# Design review of a minibinder against a Mucilaginibacter thioredoxin domain-containing protein

The target was a thioredoxin domain-containing protein from Mucilaginibacter.

Target sequence: MKGRLKIVLVFTLLFNSSARLLAQDYQTHWPAFKIGRTDASYYGGEDLQPRSKVLFVYFLPDCDDCQHFTTKLLEQRNRLQGFRVIMITNTPLQPLRAFETKYHLKQYPGIVAGTEGSTFVFQRAFHIQQFPFAVLYANGRQLKTFSGDAIGMVQQIVDAVDKNQSRSKTP

Starting binder sequence: DDDDEKKIELEKLMYQVYNRLYVIEKKEAKKYLEKIYEKSNGGSSEKIYKKIKRIFLKQVNIFLRKLYKIMWSIIDMLQ

All structures were computed models, and all binding outcomes were predictions drawn from them rather than measurements.

## Trial 1: Y15S and Y68N

Tyr15, on the binder's first helix, lay against the target's Phe120, Gln123 and Arg124, while Tyr68, on the second helix, touched target Gln129. When Y15S and Y68N were modeled, the complex was destabilized relative to the parent sequence, the best design at that point, and both were dropped.

Ser15 reached only Phe120, while Asn68 kept its contact with Gln129 and added a hydrogen bond. The loss of nonpolar surface at position 15 probably outweighed that bond, although the edits were not separated.

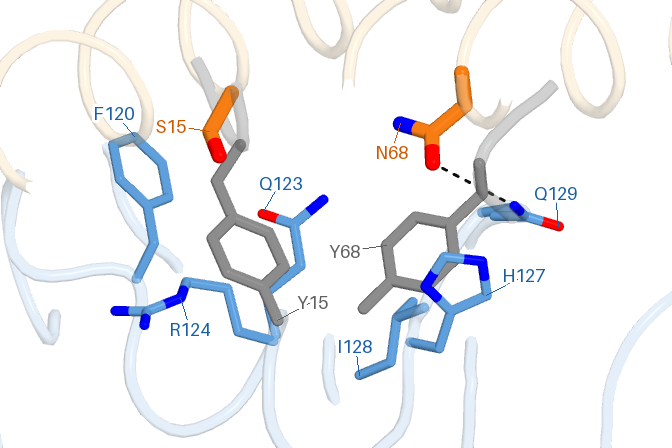
Y15S and Y68N near target Phe120, Gln123, Arg124 and Gln129, with old side chains in gray, new ones in orange and target residues in blue. In every panel, a dashed line is a polar contact in that particular model; a bond that most other predictions lack is treated as absent in the text.

## Trial 2: Y15N and R65K

This trial replaced the binder's Tyr15 again, along with Arg65, which rested on target Gln129 from the second helix. The bottom line was poorer predicted binding, so the parent sequence stood.

Asn15 touched target Phe120 and hydrogen-bonded to Gln123 but did not reach Arg124. Since Lys65 preserved the Gln129 contact, the small polar residue at position 15 was the likelier cause.

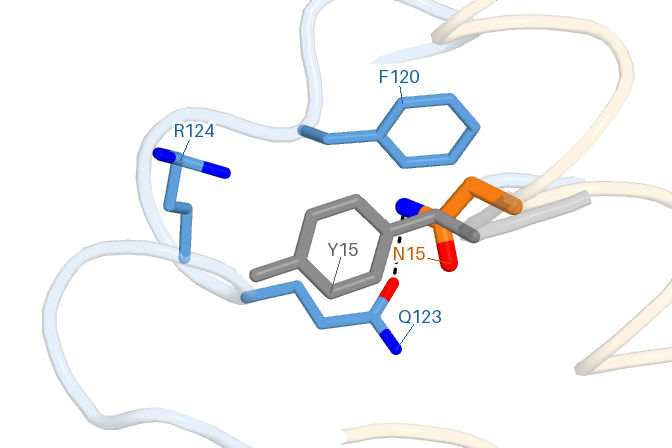
Y15N beside target Phe120, Gln123 and Arg124.

## Trial 3: Y22G and L67M

Binder Tyr22, on the first helix, nestled against target loop residues Gln130 and Phe131 and hydrogen-bonded to the Phe131 backbone. Leu67, on the second helix, had no consistent target contact. With Y22G and L67M, recognition of the target was predicted to deteriorate sharply, and neither was kept.

The variant could not be placed reliably on the target. Glycine removed both the ring and its hydroxyl and also tends to weaken helices, making Y22G the more plausible cause.

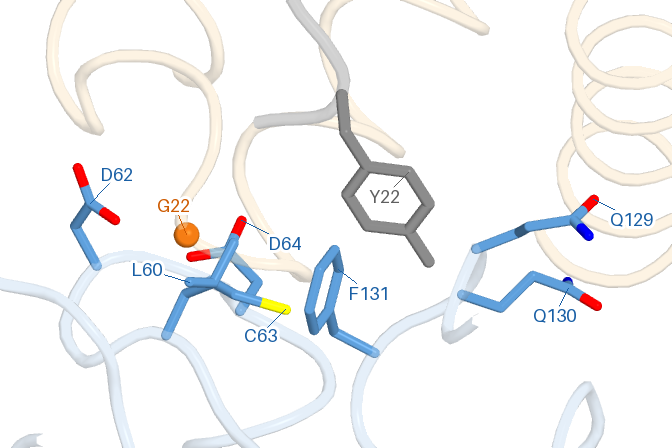
Y22G laid onto the parent's pose, near target Leu60, Gln130 and Phe131.

## Trial 4: Y18F and V23L

On the binder's first helix, Tyr18 touched target Gln129 and hydrogen-bonded to its backbone, while Val23 met target loop residues Leu60 and Asp62. The variant was predicted to perform better than the parent sequence, and both edits were carried forward.

Phe18 stayed against Gln129 without the hydrogen bond, and Leu23 contacted Leu60 and Cys63. Binder Lys12 and Lys30 gained contacts with target Thr119 and Asp64, respectively, and binder Tyr68 hydrogen-bonded to target His127. Target Asp62 lost its salt bridge to binder Arg20 and its backbone hydrogen bond to Lys27. The longer leucine may have suited the nonpolar Leu60 and Cys63 well enough to offset those losses, but the gain belonged to the pair.

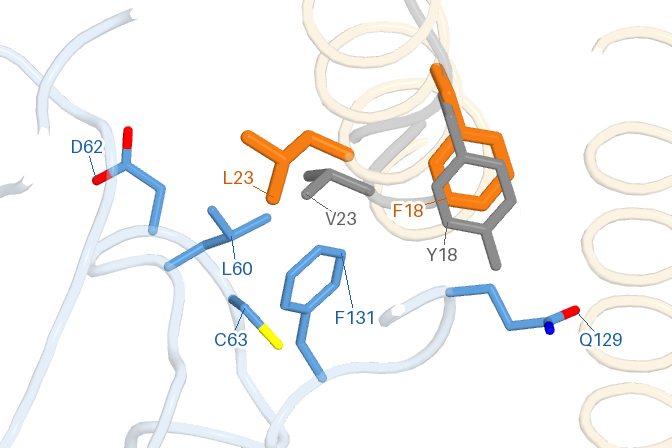
V23L and Y18F with target Leu60, Asp62, Cys63, Gln129 and Phe131.

## Trial 5: Y15Q and L23N

Amide side chains replaced binder Tyr15, over the target's Phe120 patch, and Leu23, against target Leu60 and Cys63. When these edits were modeled, the complex was severely destabilized, and they were discarded.

No dependable binding arrangement emerged. Burying an amide is costly unless it finds hydrogen-bond partners, so both sites may have lost nonpolar packing without compensation.

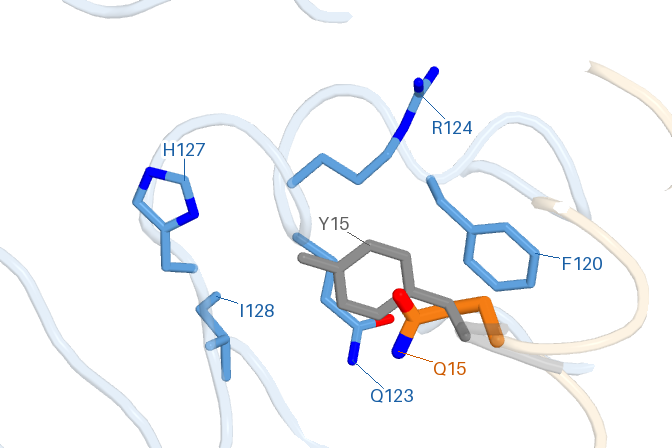
Y15Q near target Phe120, Gln123, Arg124 and His127.

## Trial 6: N19H and K30S

On the binder's first helix, Asn19 hydrogen-bonded to target Gln123, and Lys30 formed a salt bridge with target Asp64. On balance, predicted binding was about the same, and the parent sequence was retained.

His19 hydrogen-bonded to target Asn90 and Gln123 and touched Tyr58, Leu60, Phe120 and Phe131, whereas Ser30 made no lasting contact. Elsewhere the binder gained packing on Gln130 and Phe131 and lost it on Thr119. A gain from histidine may have canceled the lost salt bridge, or neither change may have mattered much.

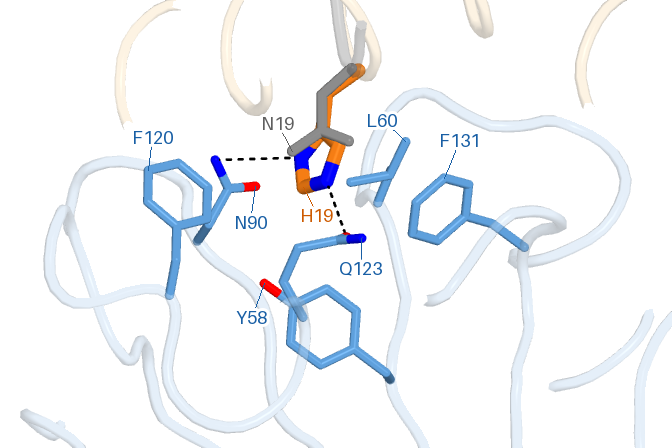
N19H among target Tyr58, Leu60, Asn90, Phe120, Gln123 and Phe131.

## Trial 7: K12R and Y15W

Both edits enlarged first-helix side chains: Lys12, which touched target Thr119 and Phe120, and Tyr15, one turn along. Recognition of the target was expected to deteriorate greatly with this pair, and it was not kept.

Arg12 touched only Phe120. Trp15 held the tyrosine's contacts and reached target His127, but the binder shifted, its Tyr68 left His127, and its Lys30 lost packing against target Asp64. The extra bulk at either position may have disturbed the wider fit.

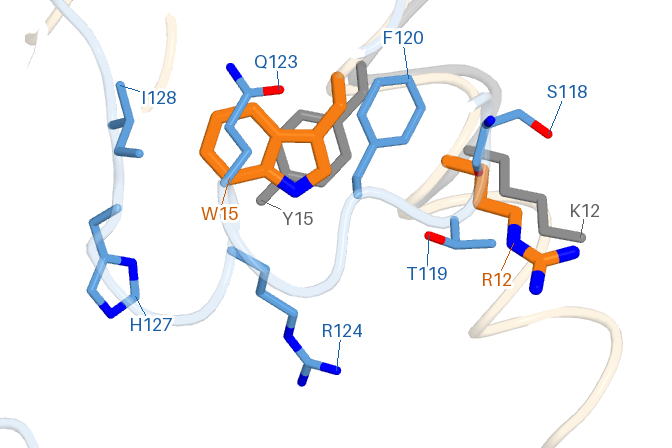
Y15W and K12R near target Thr119, Phe120, Arg124 and His127, with the old binder laid onto the new pose.

## Trial 8: N19D and N61Q

Binder Asn19 hydrogen-bonded to target Gln123, while Asn61, on the second helix, only grazed target Gln130. The variant performed far worse than the parent sequence in the prediction and was set aside.

Its position on the target was too uncertain to assign contacts. Aspartate may have put an unpaired charge near target Leu60, Phe120 and Phe131, where asparagine and histidine had been accommodated, though N61Q could also have contributed.

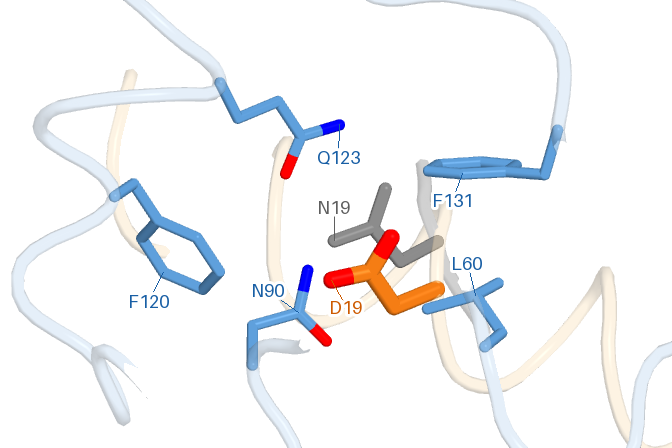
N19D laid onto the parent's pose, near target Leu60, Asn90, Phe120, Gln123 and Phe131.

## Trial 9: Y15Q and W72L

Binder Tyr15 spanned target Phe120, Gln123 and Arg124, and Trp72, on the second helix, leaned on target His127. Modeling Y15Q and W72L gave a less stable complex, so the parent sequence stayed.

Gln15 lost Arg124, and Leu72 made no consistent contact. The binder also lost packing on Thr119 and Asp64 and its hydrogen bond to His127. Reduced coverage from either edit could explain the decline. It was milder than in trial 5, which shared Y15Q, suggesting that L23N had added harm there.

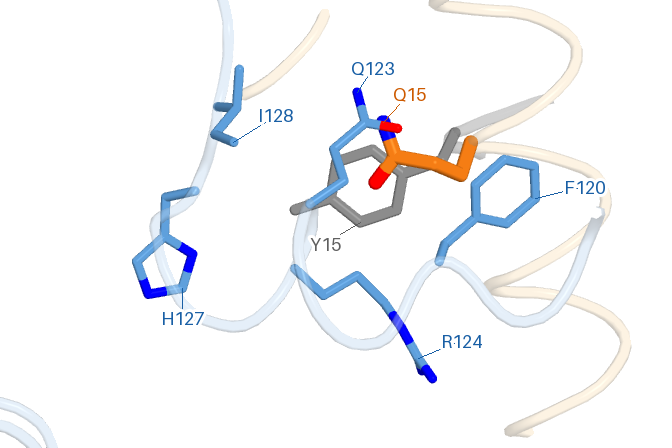
Y15Q alongside target Phe120, Gln123, Arg124, His127 and Ile128.

## Trial 10: K26H and R65G

Lys26, on the binder's first helix, formed a salt bridge with target Asp65, and binder Arg65 lay against target Gln129. The verdict was poorer predicted binding, and both edits were dropped.

His26 had no regular partner, Gly65 scarcely reached Gln129, and the binder shifted, bringing its Glu11 against target Arg124. The lost charge pair, the lost packing and a glycine within a helix were all plausible costs.

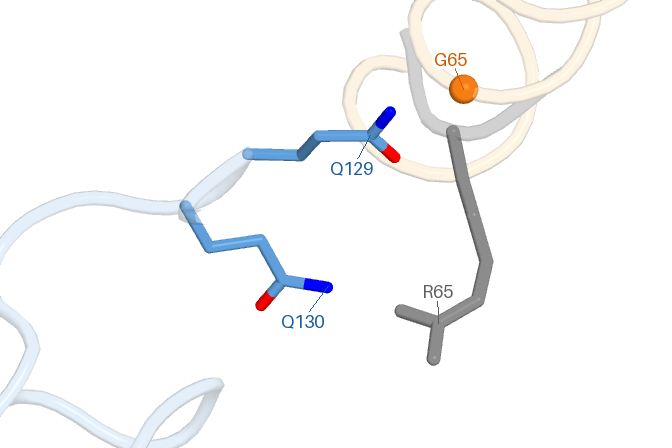
R65G beside target Gln129 and Gln130.

## Trial 11: E11D and F18Y

Glu11, on the binder's first helix, only brushed target Arg124, and binder Phe18 rested on target Gln129. With E11D and F18Y, recognition was predicted to deteriorate, and the parent sequence was kept.

The shorter Asp11 lost contact, while Tyr18 regained the hydrogen bond to the Gln129 backbone. That bond may not have repaid the cost of taking the hydroxyl out of water, but E11D could have shared the blame.

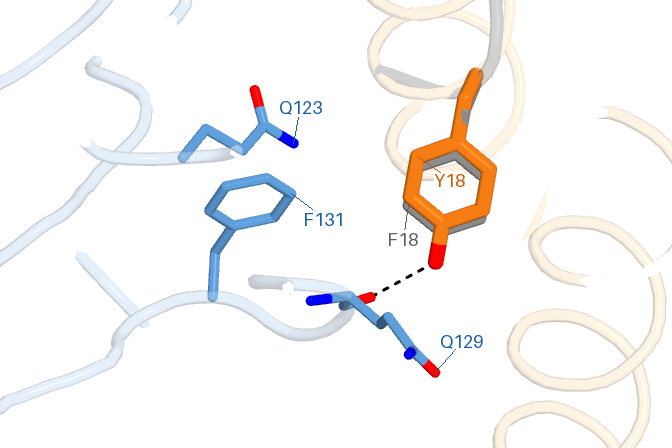
F18Y near target Gln123, Gln129 and Phe131.

## Trial 12: K12R and N61A

Binder Lys12 lay along target Thr119 and Phe120, and binder Asn61 made marginal contact with target Gln130. The variant was predicted to perform much worse than the parent sequence and was discarded.

The model gave no trustworthy placement, so contacts could not explain the result. K12R had now accompanied two large declines, hinting that arginine's broad tip fitted poorly near Phe120. Position 61 had also changed in trial 8, however, and remained under suspicion.

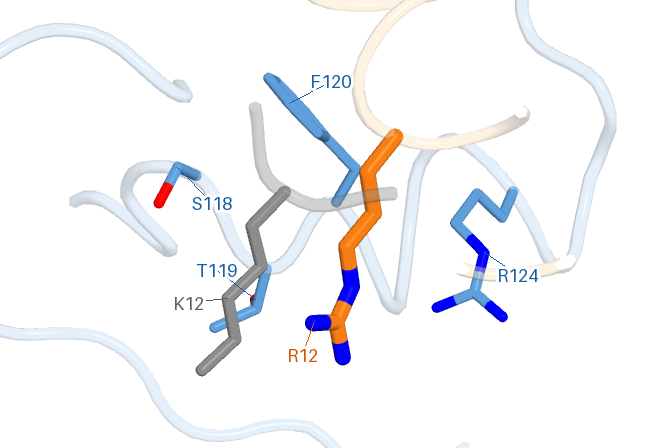
K12R with target Ser118, Thr119, Phe120 and Arg124.

## Trial 13: Y22L and N61Y

Binder Tyr22 engaged target Gln130 and Phe131, with binder Asn61 at the edge of the same loop. When Y22L and N61Y were modeled, the complex was strongly destabilized, and neither edit advanced.

The binding geometry was again unresolved. Leucine favors helices, so this result and trial 3 together suggested a need for tyrosine's ring or its hydrogen bond to the target backbone. Crowding by the new Tyr61 was another possibility.

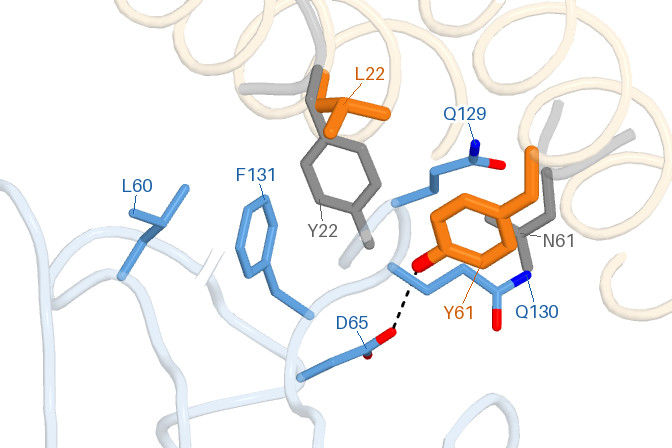
Y22L and N61Y around target Gln129, Gln130 and Phe131.

## Trial 14: R65K and L67I

On the binder's second helix, Arg65 touched target Gln129, while Leu67 had no persistent target contact. The bottom line was improved predicted binding, and the variant became the parent sequence.

Lys65 still touched Gln129, Ile67 stayed off the target, and binder Lys12 lost target Thr119. These contacts did not explain the gain. R65K's presence in an improved design did, however, support Y15N as the main liability in trial 2.

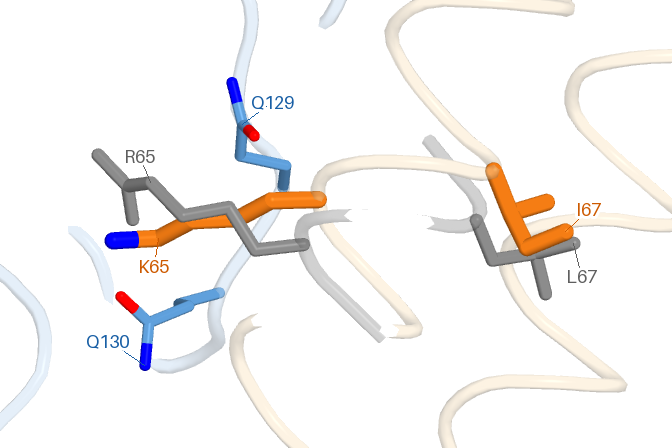
R65K and L67I with target Gln129 and Gln130.

## Trial 15: F18Y and L23V

These edits restored the starting residues at binder Phe18, against target Gln129, and Leu23, against target Leu60 and Cys63. Recognition was expected to deteriorate with the reversal, so Phe18 and Leu23 stayed.

Tyr18 recovered its backbone hydrogen bond, and Val23 met Leu60 and Asp62. Binder Arg20 and Lys27 regained their polar contacts with target Asp62, and Lys26 paired with target Asp65. Meanwhile binder Lys65 left Gln129 and Tyr68 left target His127. As in trial 4, the nonpolar pair and the accompanying His127 contact seemed to be worth more than the bonds to Asp62.

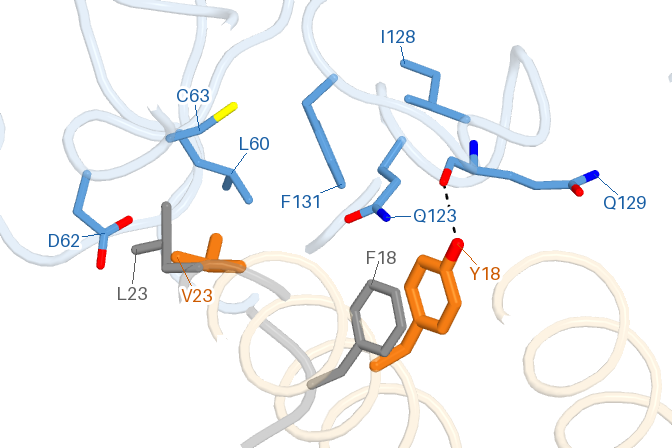
L23V and F18Y near target Leu60, Asp62, Cys63 and Gln129.

## Trial 16: Y15L and K30R

Binder Tyr15 covered target Phe120, Gln123 and Arg124, and binder Lys30 paired with target Asp64. The variant was predicted to perform on par with the parent sequence, which was retained.

Leu15 kept all the tyrosine's partners, and Arg30 formed salt bridges with target Asp64 and Asp65. Binder Lys26 also paired with Asp65, and Lys12 regained target Thr119. Position 15 therefore seemed to need suitably sized nonpolar bulk more than an aromatic ring, although the added salt bridges could have masked a cost.

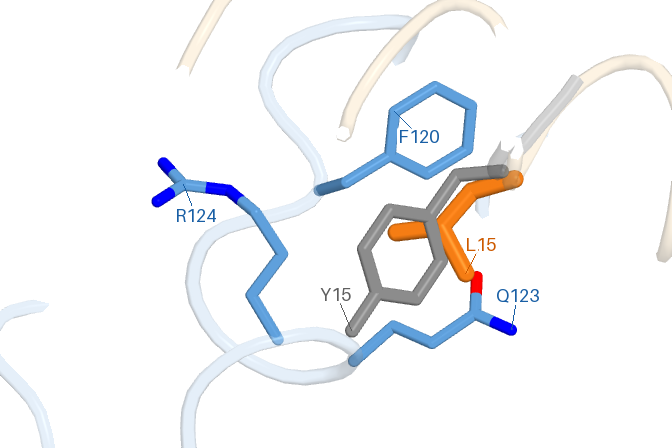
Y15L beside target Phe120, Gln123 and Arg124, with the old binder laid onto the new pose.

## Trial 17: F18M and L23F

Binder Phe18 sat against target Gln129, and binder Leu23 against target Leu60 and Cys63. Once F18M and L23F were modeled, the complex was greatly destabilized, and both were dropped.

No reliable docked arrangement was found, even though both replacements were nonpolar. Phenylalanine may have been too large for position 23, or flexible methionine a poor substitute for the flat ring at position 18.

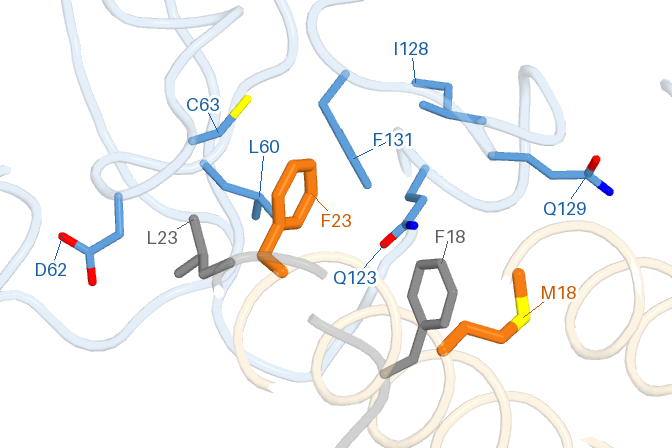
L23F and F18M near target Leu60, Cys63, Gln129 and Phe131.

## Trial 18: Y15N and K30H

The edits replaced binder Tyr15, over target Phe120, Gln123 and Arg124, and Lys30, the salt-bridge partner of target Asp64. The result was far poorer predicted binding, and the parent sequence stood.

Asn15 touched only Phe120, and His30 hardly reached Asp64. Binder Tyr68 lost its hydrogen bond to target His127, although Lys26 gained a salt bridge with target Asp65. Trial 16 had changed the same positions while preserving nonpolar bulk and positive charge, so losing one or both of those properties probably caused the decline.

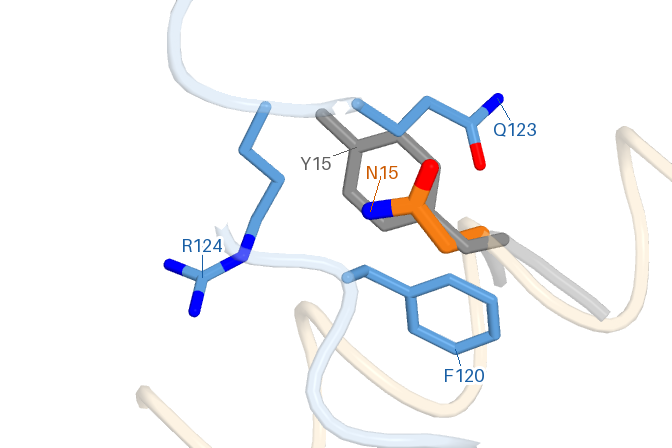
Y15N against target Phe120, Gln123 and Arg124.

## The final design: Y18F, V23L, R65K and L67I

The best design came from trial 14 and included the edits from trial 4. It was predicted to bind far better than the starting sequence, and its interface was modeled with confidence.

Final binder sequence: DDDDEKKIELEKLMYQVFNRLYLIEKKEAKKYLEKIYEKSNGGSSEKIYKKIKRIFLKQVNIFLKKIYKIMWSIIDMLQ

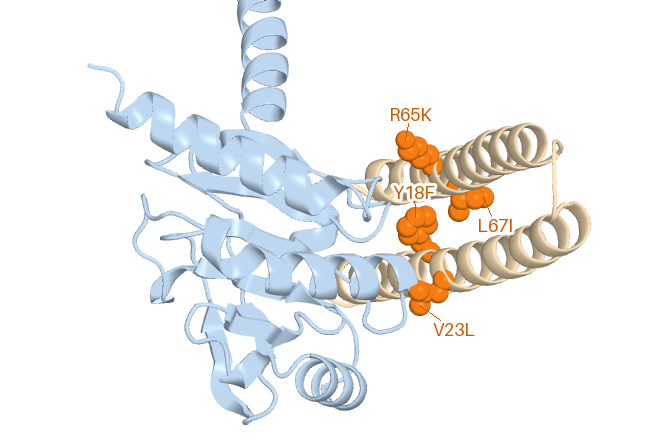
The whole final complex, with the target in pale blue, the binder in pale orange and side chains that differ from the start as orange spheres.

## What the predictions favored

Every trial paired two edits, so preferences at single positions remained inferences. The binder's first helix carried most of the interface. The predictions favored tyrosine or leucine at position 15 over target Phe120, Gln123 and Arg124, phenylalanine at 18 against Gln129, tyrosine at 22 against Gln130 and Phe131, and leucine at 23 against Leu60 and Cys63.

Around that core, they favored lysine at binder position 12 beside target Phe120, asparagine or histidine at 19 to hydrogen-bond with Gln123, and lysine or arginine at 30 facing Asp64, though serine was tolerated there alongside His19. On the second helix, the favored design held Tyr68 and Trp72 against target His127 and combined Lys65, on Gln129, with Ile67.

The predictions disfavored variants with serine, asparagine or glutamine at 15, aspartate at 19, asparagine or phenylalanine at 23, glycine at 65, or any tested replacement of Tyr22. Arg12, Trp15 and changes at Asn61 appeared only in large declines, with their separate effects unresolved. Added hydrogen bonds and salt bridges did not rescue variants that gave up well-fitted nonpolar packing.